The target was a DUF1499 domain-containing protein from a Planctomycetota bacterium.

Target sequence: MGCSTSDSEEHPGLKPVRVPIRRESVFEEAKNLASELPGWRVVRADEREFVIVCERAGGMLAPASTVTIRVEGPEGLPSATVHCSSESRGGLFARDRQNVLEFMTPFRRRVC

Starting minibinder sequence: PSEILKQLEEFYEQVKEYKKRLEEKIRYLEKMAKILTAAPPTPPPGPPPPPTTIIEDIEKQIRRYKKLMKELDEAMEELKRLIKKLKEESEET

The two are predicted to dock like this:
Amino acid sequence: MGCSTSDSEEHPGLKPVRVPIRRESVFEEAKNLASELPGWRVVRADEREFVIVCERAGGMLAPASTVTIRVEGPEGLPSATVHCSSESRGGLFARDRQNVLEFMTPFRRRVC
Amino acid sequence: PSEILKQLEEFYEQVKEYKKRLEEKIRYLEKMAKILTAAPPTPPPGPPPPPTTIIEDIEKQIRRYKKLMKELDEAMEELKRLIKKLKEESEET
Repeated sequence: MGCSTSDSEEHPGLKPVRVPIRRESVFEEAKNLASELPGWRVVRADEREFVIVCERAGGMLAPASTVTIRVEGPEGLPSATVHCSSESRGGLFARDRQNVLEFMTPFRRRVC
Repeated sequence: PSEILKQLEEFYEQVKEYKKRLEEKIRYLEKMAKILTAAPPTPPPGPPPPPTTIIEDIEKQIRRYKKLMKELDEAMEELKRLIKKLKEESEET
């Protein structure tokens, strides 16, 4: 089923992050954090589309997941929004909500 | 015309408040780096000192925050110039 950040989410940790920083600078902070998370591997960092794709290895009962971090914002302006989404290979013990929170919580602390 | 000016002034204040919060984060990290580099009066025989990679990571984050501070300063200067220009244009008509 997956989990994505959204403005309609009631939990504050699942809302997007908005900062008055250029999207290039926010992308670098997101890439730095994603590279530091235990058990996460950065598969692709697309500096033209401002997308970071990560894999989180599965465990004994939890499936492997793909976590996508997107940075959006107008070109050349100090305004950026960060979204995070997670999809799992399998559903029963999927950790997609936890994955989004594991990135977004420390990220919000770091840039907000 | 006054609506756009009002929105720009509100955005300027948001950037200013964000800059203040970033300064607080820098001060906190500088304090932590100072504590971690201070030698205790007598070295304890037990646990090892914190690894230098932790201190280096803190210092890297301080440098990244200071780079963001420079970006915020530049944004605030650009906003001030735009606000001044719009005020002058509204007065010429």

All structures and effects on binding described here were computed, and none was measured.

The first step, E71D/A75V, was predicted to weaken binding. It shortened an acidic side chain and enlarged a small nonpolar one in the binder's second helix. Neither the starting design nor the variant could be placed reliably on the target, so the result could not be traced to contacts. The starting design remained the parent sequence.

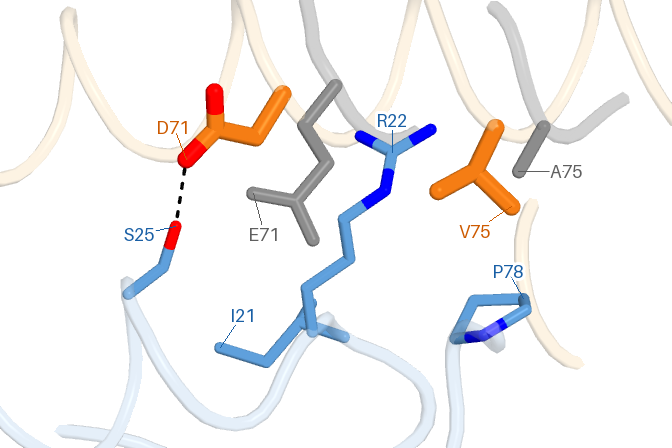
E71D/A75V with target Ile21, Arg22, Ser25 and Pro78; in the close-ups, old side chains are gray, new ones orange and target residues blue. Dashes in these pictures mark polar contacts in a single prediction; only those that persist from model to model count as bonds in the text.

With L68I/E71V, predicted affinity decreased. The pair put β-branched residues into the second helix and removed a negative charge. The binding mode was still uncertain, and the parent sequence was kept.

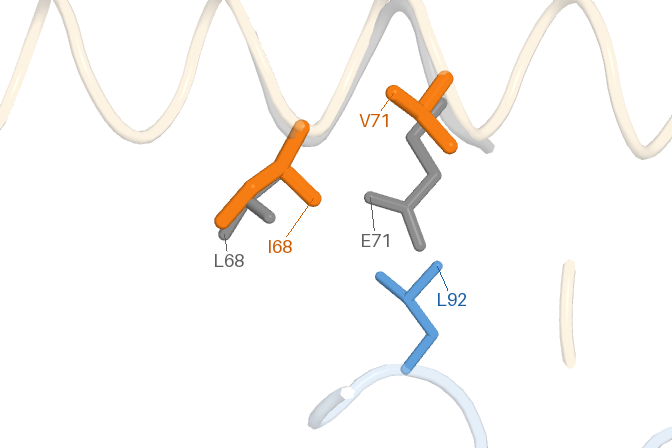
L68I/E71V with target Leu92, the old binder superimposed on the new pose.

Y18W/E71R was also predicted to weaken binding. It enlarged an aromatic ring in the first helix and reversed a charge in the second. No defined interface emerged to explain the result, and both changes were dropped.

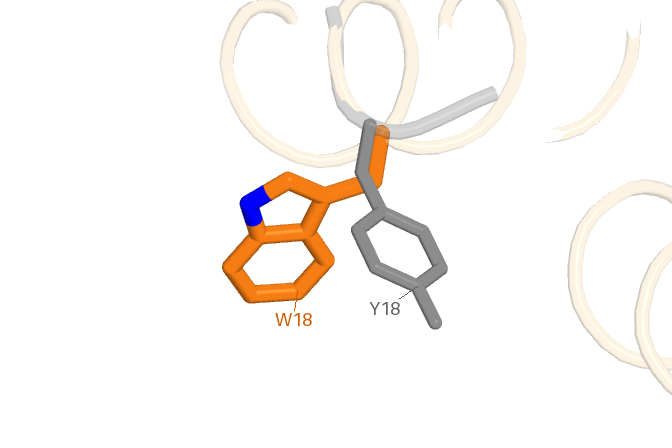
Y18W, with the old binder superimposed on the new pose and no target residue close enough to draw.

Predicted affinity decreased with R64W/L68F. Large aromatic side chains on neighboring turns of the second helix added hydrophobic surface but did not settle the binder into a reliable position. Neither was retained.

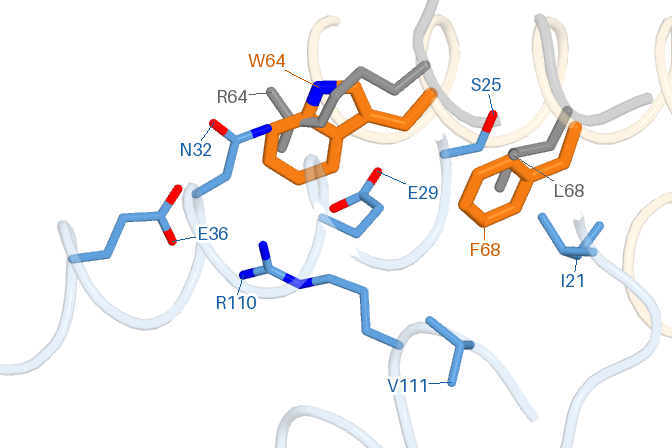
R64W/L68F with target Ile21, Ser25, Glu29, Asn32, Glu36, Arg110 and Val111.

The next step, R21S/E24R, was predicted to weaken binding. It moved a positive charge along the first helix and removed a negative one. The complex remained poorly defined, and the variant was discarded.

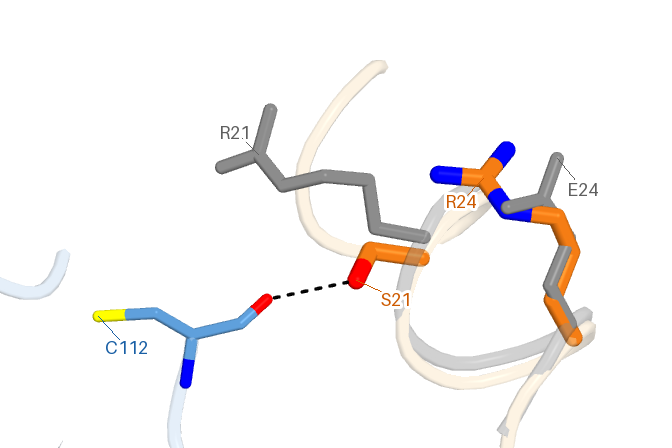
R21S/E24R with target Cys112.

For K67R, predicted affinity decreased. This conservative change in the second helix preserved the positive charge, and there were no dependable contacts to account for its effect. The binder kept Lys67.

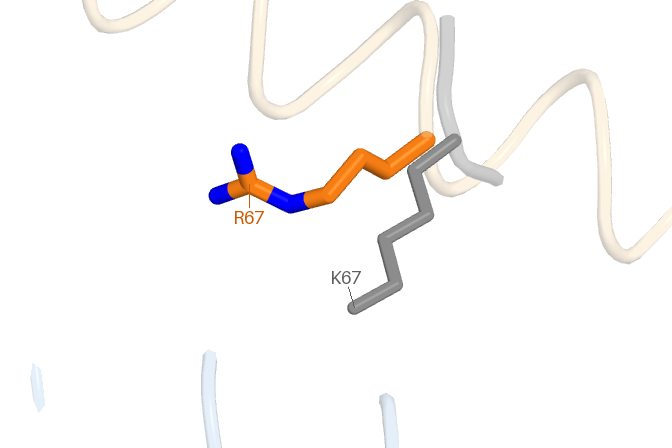
K67R, with no target residue close enough to draw.

Y65H was predicted to weaken binding as well. It placed a smaller, more polar ring in the second helix. The binder's position was uncertain with either residue, and Tyr65 stayed.

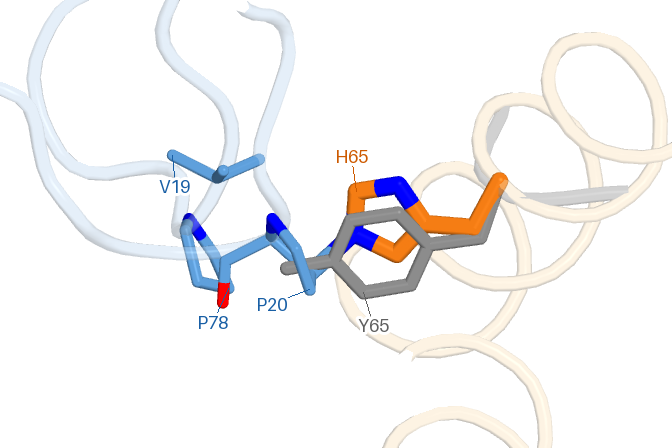
Y65H with target Val19, Pro20 and Pro78, the old binder superimposed on the new pose.

Q61H/A75V lowered predicted affinity. Exchanging an amide for a ring and adding nonpolar bulk farther along the second helix left the interface unresolved. The parent sequence was therefore still the starting design.

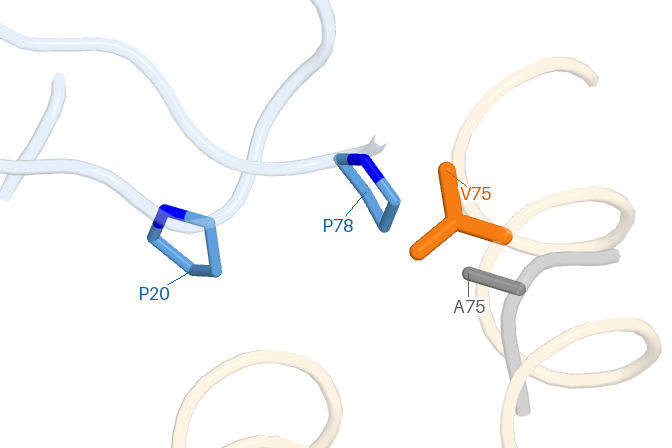
A75V with target Pro20 and Pro78.

F11L was predicted to strengthen binding greatly. The binder now adopted a well-defined pose, with Leu11 in its first helix resting against Pro78 in a target loop. Because the change was made alone, the gain could be assigned to it. A flexible aliphatic side chain probably fitted against the proline ring better than the larger, rigid phenylalanine had. This variant became the parent sequence.

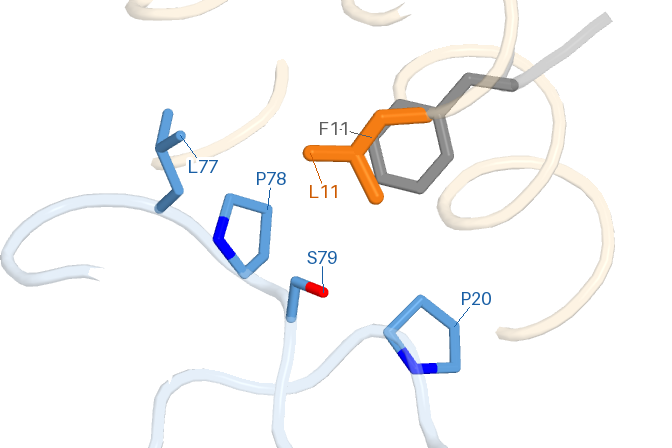
F11L with target Pro20, Leu77, Pro78 and Ser79.

With R64N/A75E, predicted affinity decreased. Binder Arg64 had formed a salt bridge with target Glu29 and lain against Asn32, although it was also near the like charge of Arg110. The shorter Asn64 made no lasting contact. Binder Glu75 kept the contact that alanine had made with target Pro78 and added packing and a salt bridge with Arg22. The loss at position 64 may have outweighed this new charge pair, but the changes were not tested separately. Both were dropped.

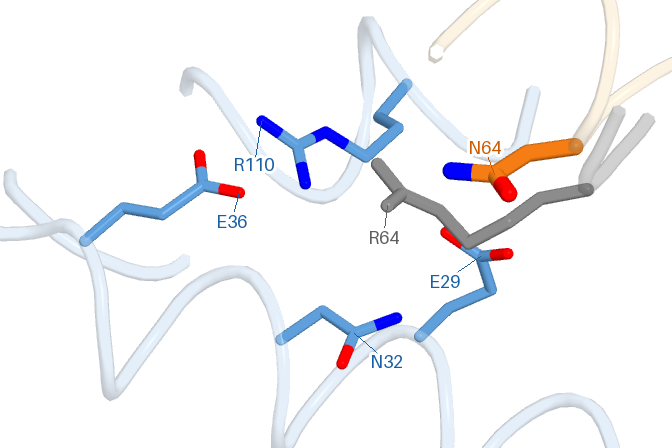
R64N with target Glu29, Asn32, Glu36 and Arg110.

Q14V/V15M was predicted to weaken binding. In the first helix, Val14 touched target Pro20 as glutamine had, and Met15 touched target Pro78 as valine had. Binder Tyr18 even gained a contact with target Val19. The contacts thus did not explain the decline, and the parent sequence was kept.

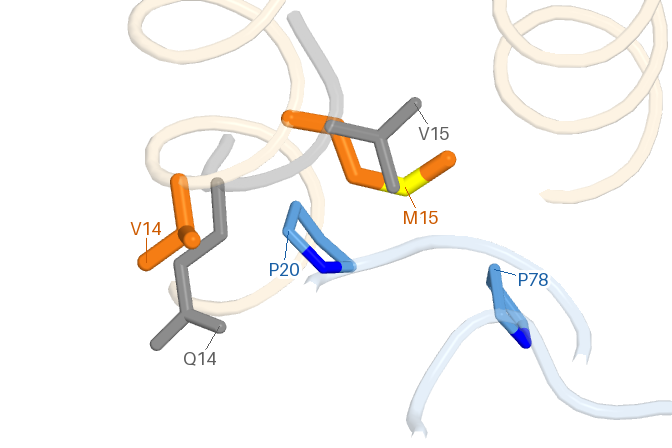
Q14V/V15M with target Pro20 and Pro78.

Predicted affinity decreased again with R21E/R64M. Binder residue 21 only grazed target Cys112, whichever charge it carried. Met64 lay against target Glu29 and Arg110, removing the like-charge pairing but giving up the salt bridge and the Asn32 contact. Binder Gln14 also lost contact with target Pro20, and binder Lys25 lost its hydrogen bond to the backbone of target Arg109. The added packing apparently did not offset these losses, and the pair was discarded.

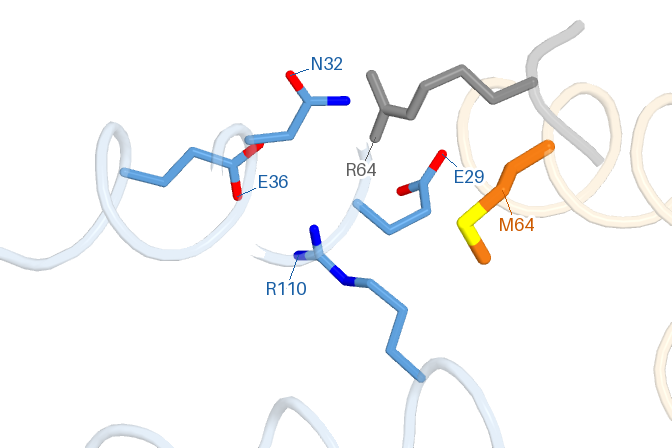
R64M with target Glu29, Asn32, Glu36 and Arg110.

Y18G/E71L was predicted to weaken binding severely. Binder Tyr18 had packed against target Pro20, Ile21 and Val111 and hydrogen-bonded to the Val111 backbone, while binder Glu71 had hydrogen-bonded to target Ser25. The variant had no reliable pose. Glycine offers no side chain and tends to destabilize helices, and the leucine side chain cannot form hydrogen bonds, so either change could have contributed. Neither was retained.

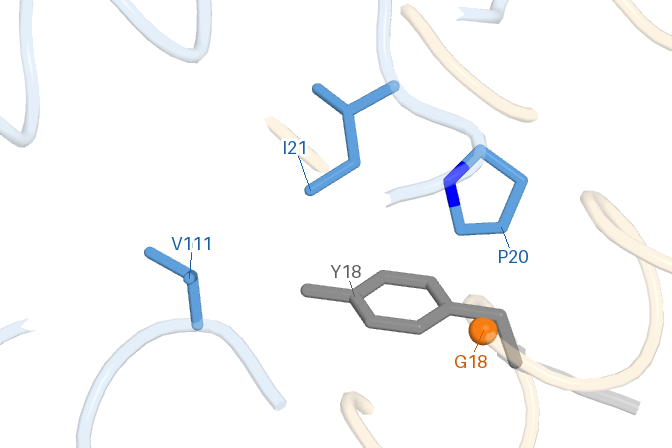
Y18G with target Pro20, Ile21 and Val111, the variant superimposed on the earlier design's pose.

With L11V/Q61A, predicted affinity decreased sharply. The defined binding mode was lost, along with the contact between binder Leu11 and target Pro78. Binder Gln61 had only brushed target Glu29 and Arg110, which made position 11 the likelier cause, though this was not isolated. Valine may have been too short to reach the proline, where phenylalanine had perhaps been too bulky. The parent sequence was unchanged.

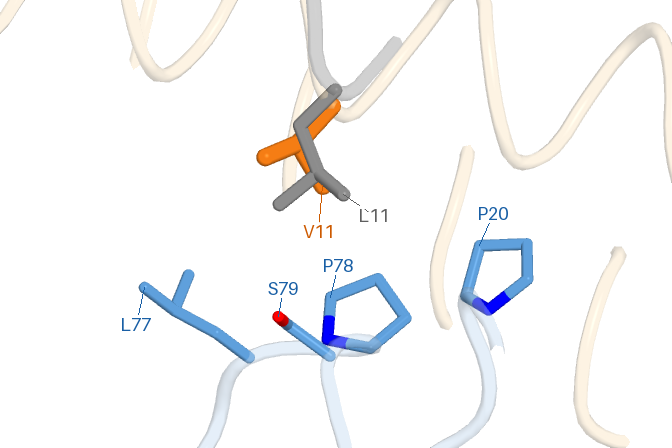
L11V with target Pro20, Leu77, Pro78 and Ser79.

Y18D/R64I caused a large decrease in predicted affinity, and the binder again could not be placed reliably. The pair removed both the ring that had covered target Pro20, Ile21 and Val111 and the charge that had paired with target Glu29. A short carboxylate was probably a poor match for that nonpolar patch, although isoleucine may have shared the cost. Both changes were rejected.

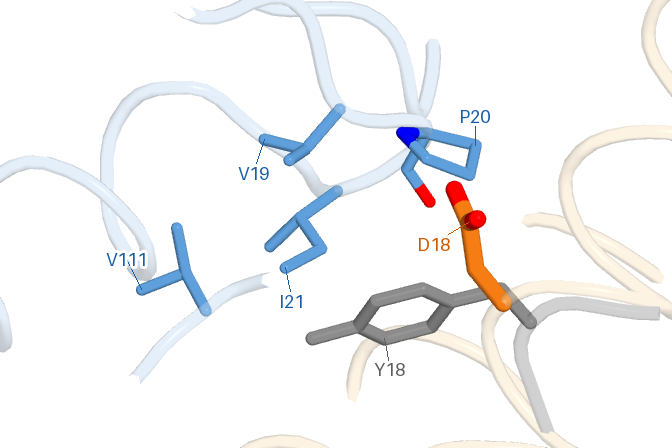
Y18D with target Val19, Pro20, Ile21 and Val111, the variant superimposed on the earlier design's pose.

A75N/E91A was predicted to strengthen binding. Binder Asn75 preserved the contact with target Pro78 and also packed against and hydrogen-bonded to target Arg22. Binder residue 91 had no persistent target contact before or after, so the new amide was the more plausible source of the gain. Predicted affinity increased even though binder Arg64 lost its salt bridge with target Glu29, suggesting that this particular pairing was not indispensable. Both changes entered the parent sequence.

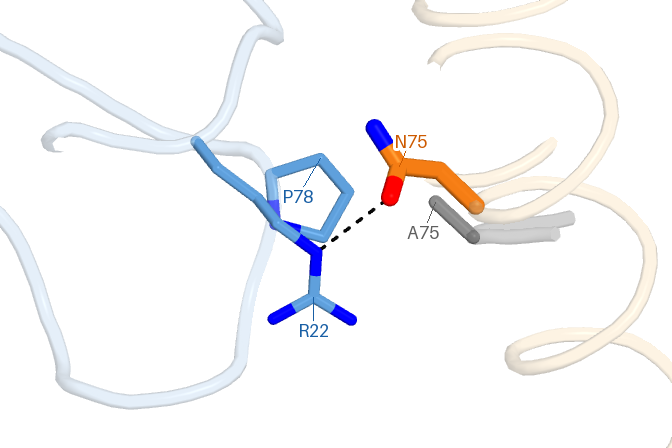
A75N with target Arg22 and Pro78.

Predicted affinity increased with Y18H/L68I. Binder His18 kept the Pro20 contact and the hydrogen bond to the Val111 backbone of the target, but packed against Cys112 in place of Ile21 and Val111. Binder Ile68 touched target Ile21, as leucine had, and now also Val111, so it may have covered surface vacated by the smaller ring.

Nearby, binder Lys25 shifted its hydrogen bond from the backbone of target Arg109 to that of Cys112, against which it also packed. Binder Gln61 gained a hydrogen bond to the target Arg110 backbone, while binder Arg64 lost its contact with target Asn32 and a salt bridge with Glu36. Neither change could be credited alone, and L68I had earlier been part of an unfavorable pair in a binder without a defined pose. Both were carried into the parent sequence.

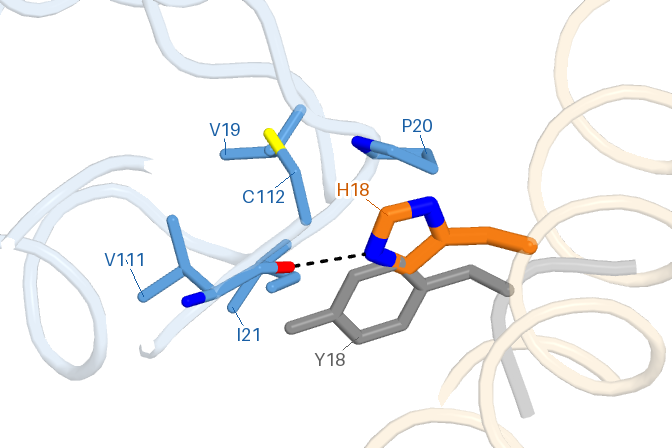
Y18H with target Val19, Pro20, Ile21, Val111 and Cys112.

Y65H/S90V was predicted to weaken binding. Binder Tyr65 had hydrogen-bonded to the backbone of target Arg109, whereas His65 bonded to the Arg110 backbone and packed against that residue. Binder Lys25 regained its bond to target Arg109, but binder Gln61 lost its bond to Arg110 and binder Arg64 no longer packed against Glu29. Position 90 made no lasting target contact in either form. Histidine may have displaced Gln61 from its partner instead of adding to the network, and the parent sequence was kept.

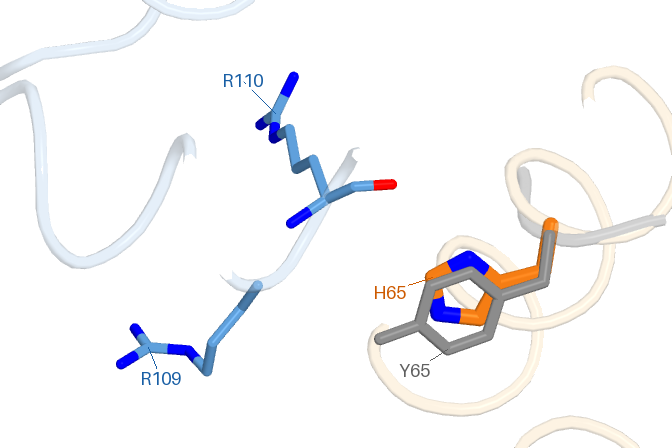
Y65H with target Arg109 and Arg110.

The best design overall carried F11L/Y18H/L68I/A75N/E91A. It had a confidently modelled interface and was predicted to bind far more strongly than the starting design.

Final sequence: PSEILKQLEELYEQVKEHKKRLEEKIRYLEKMAKILTAAPPTPPPGPPPPPTTIIEDIEKQIRRYKKIMKELDENMEELKRLIKKLKEESAET

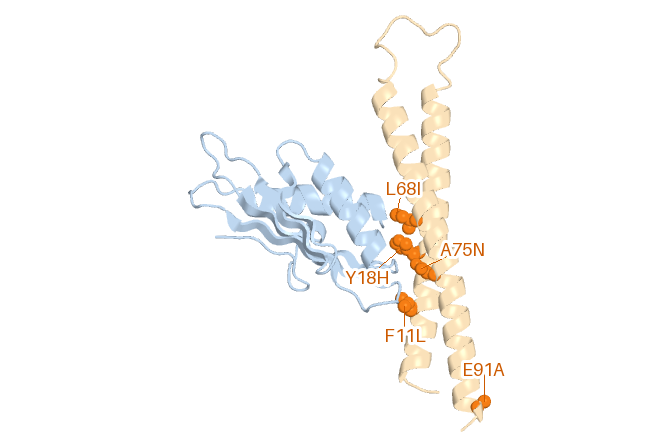
The whole final complex, with the target in pale blue, the binder in pale orange and side chains that differ from the start as orange spheres.

Overall, the predictions favored a binder whose two helices covered the target's nonpolar Pro20, Ile21, Pro78 and Val111 with moderately sized side chains. Leucine at binder position 11 had the clearest support, and it shared target Pro78 with binder Val15 and Leu79. Binder Gln14 and Val15 lay against target Pro20, and binder Ile68 spanned target Ile21 and Val111. Position 18 was best served by a ring able to pack and hydrogen-bond to the target Val111 backbone, with histidine preferred when accompanied by Ile68.

Around this patch, the predictions favored polar side chains matched to specific partners. Binder Lys25, Gln61 and Tyr65 hydrogen-bonded to the target's C-terminal backbone at Cys112, Arg110 and Arg109, respectively. Binder Glu71 bonded to target Ser25 and binder Asn75 to target Arg22, while binder Arg64 again formed a salt bridge with target Glu29 in the final model.

The predictions argued against phenylalanine or valine at position 11, glycine or aspartate at 18, histidine at 65, and replacing Arg64 or Glu71. Most of that evidence came from paired changes, and some from binders with no reliable pose. A new contact alone did not ensure higher predicted affinity: the favored changes added packing or hydrogen bonds while keeping the two target prolines covered.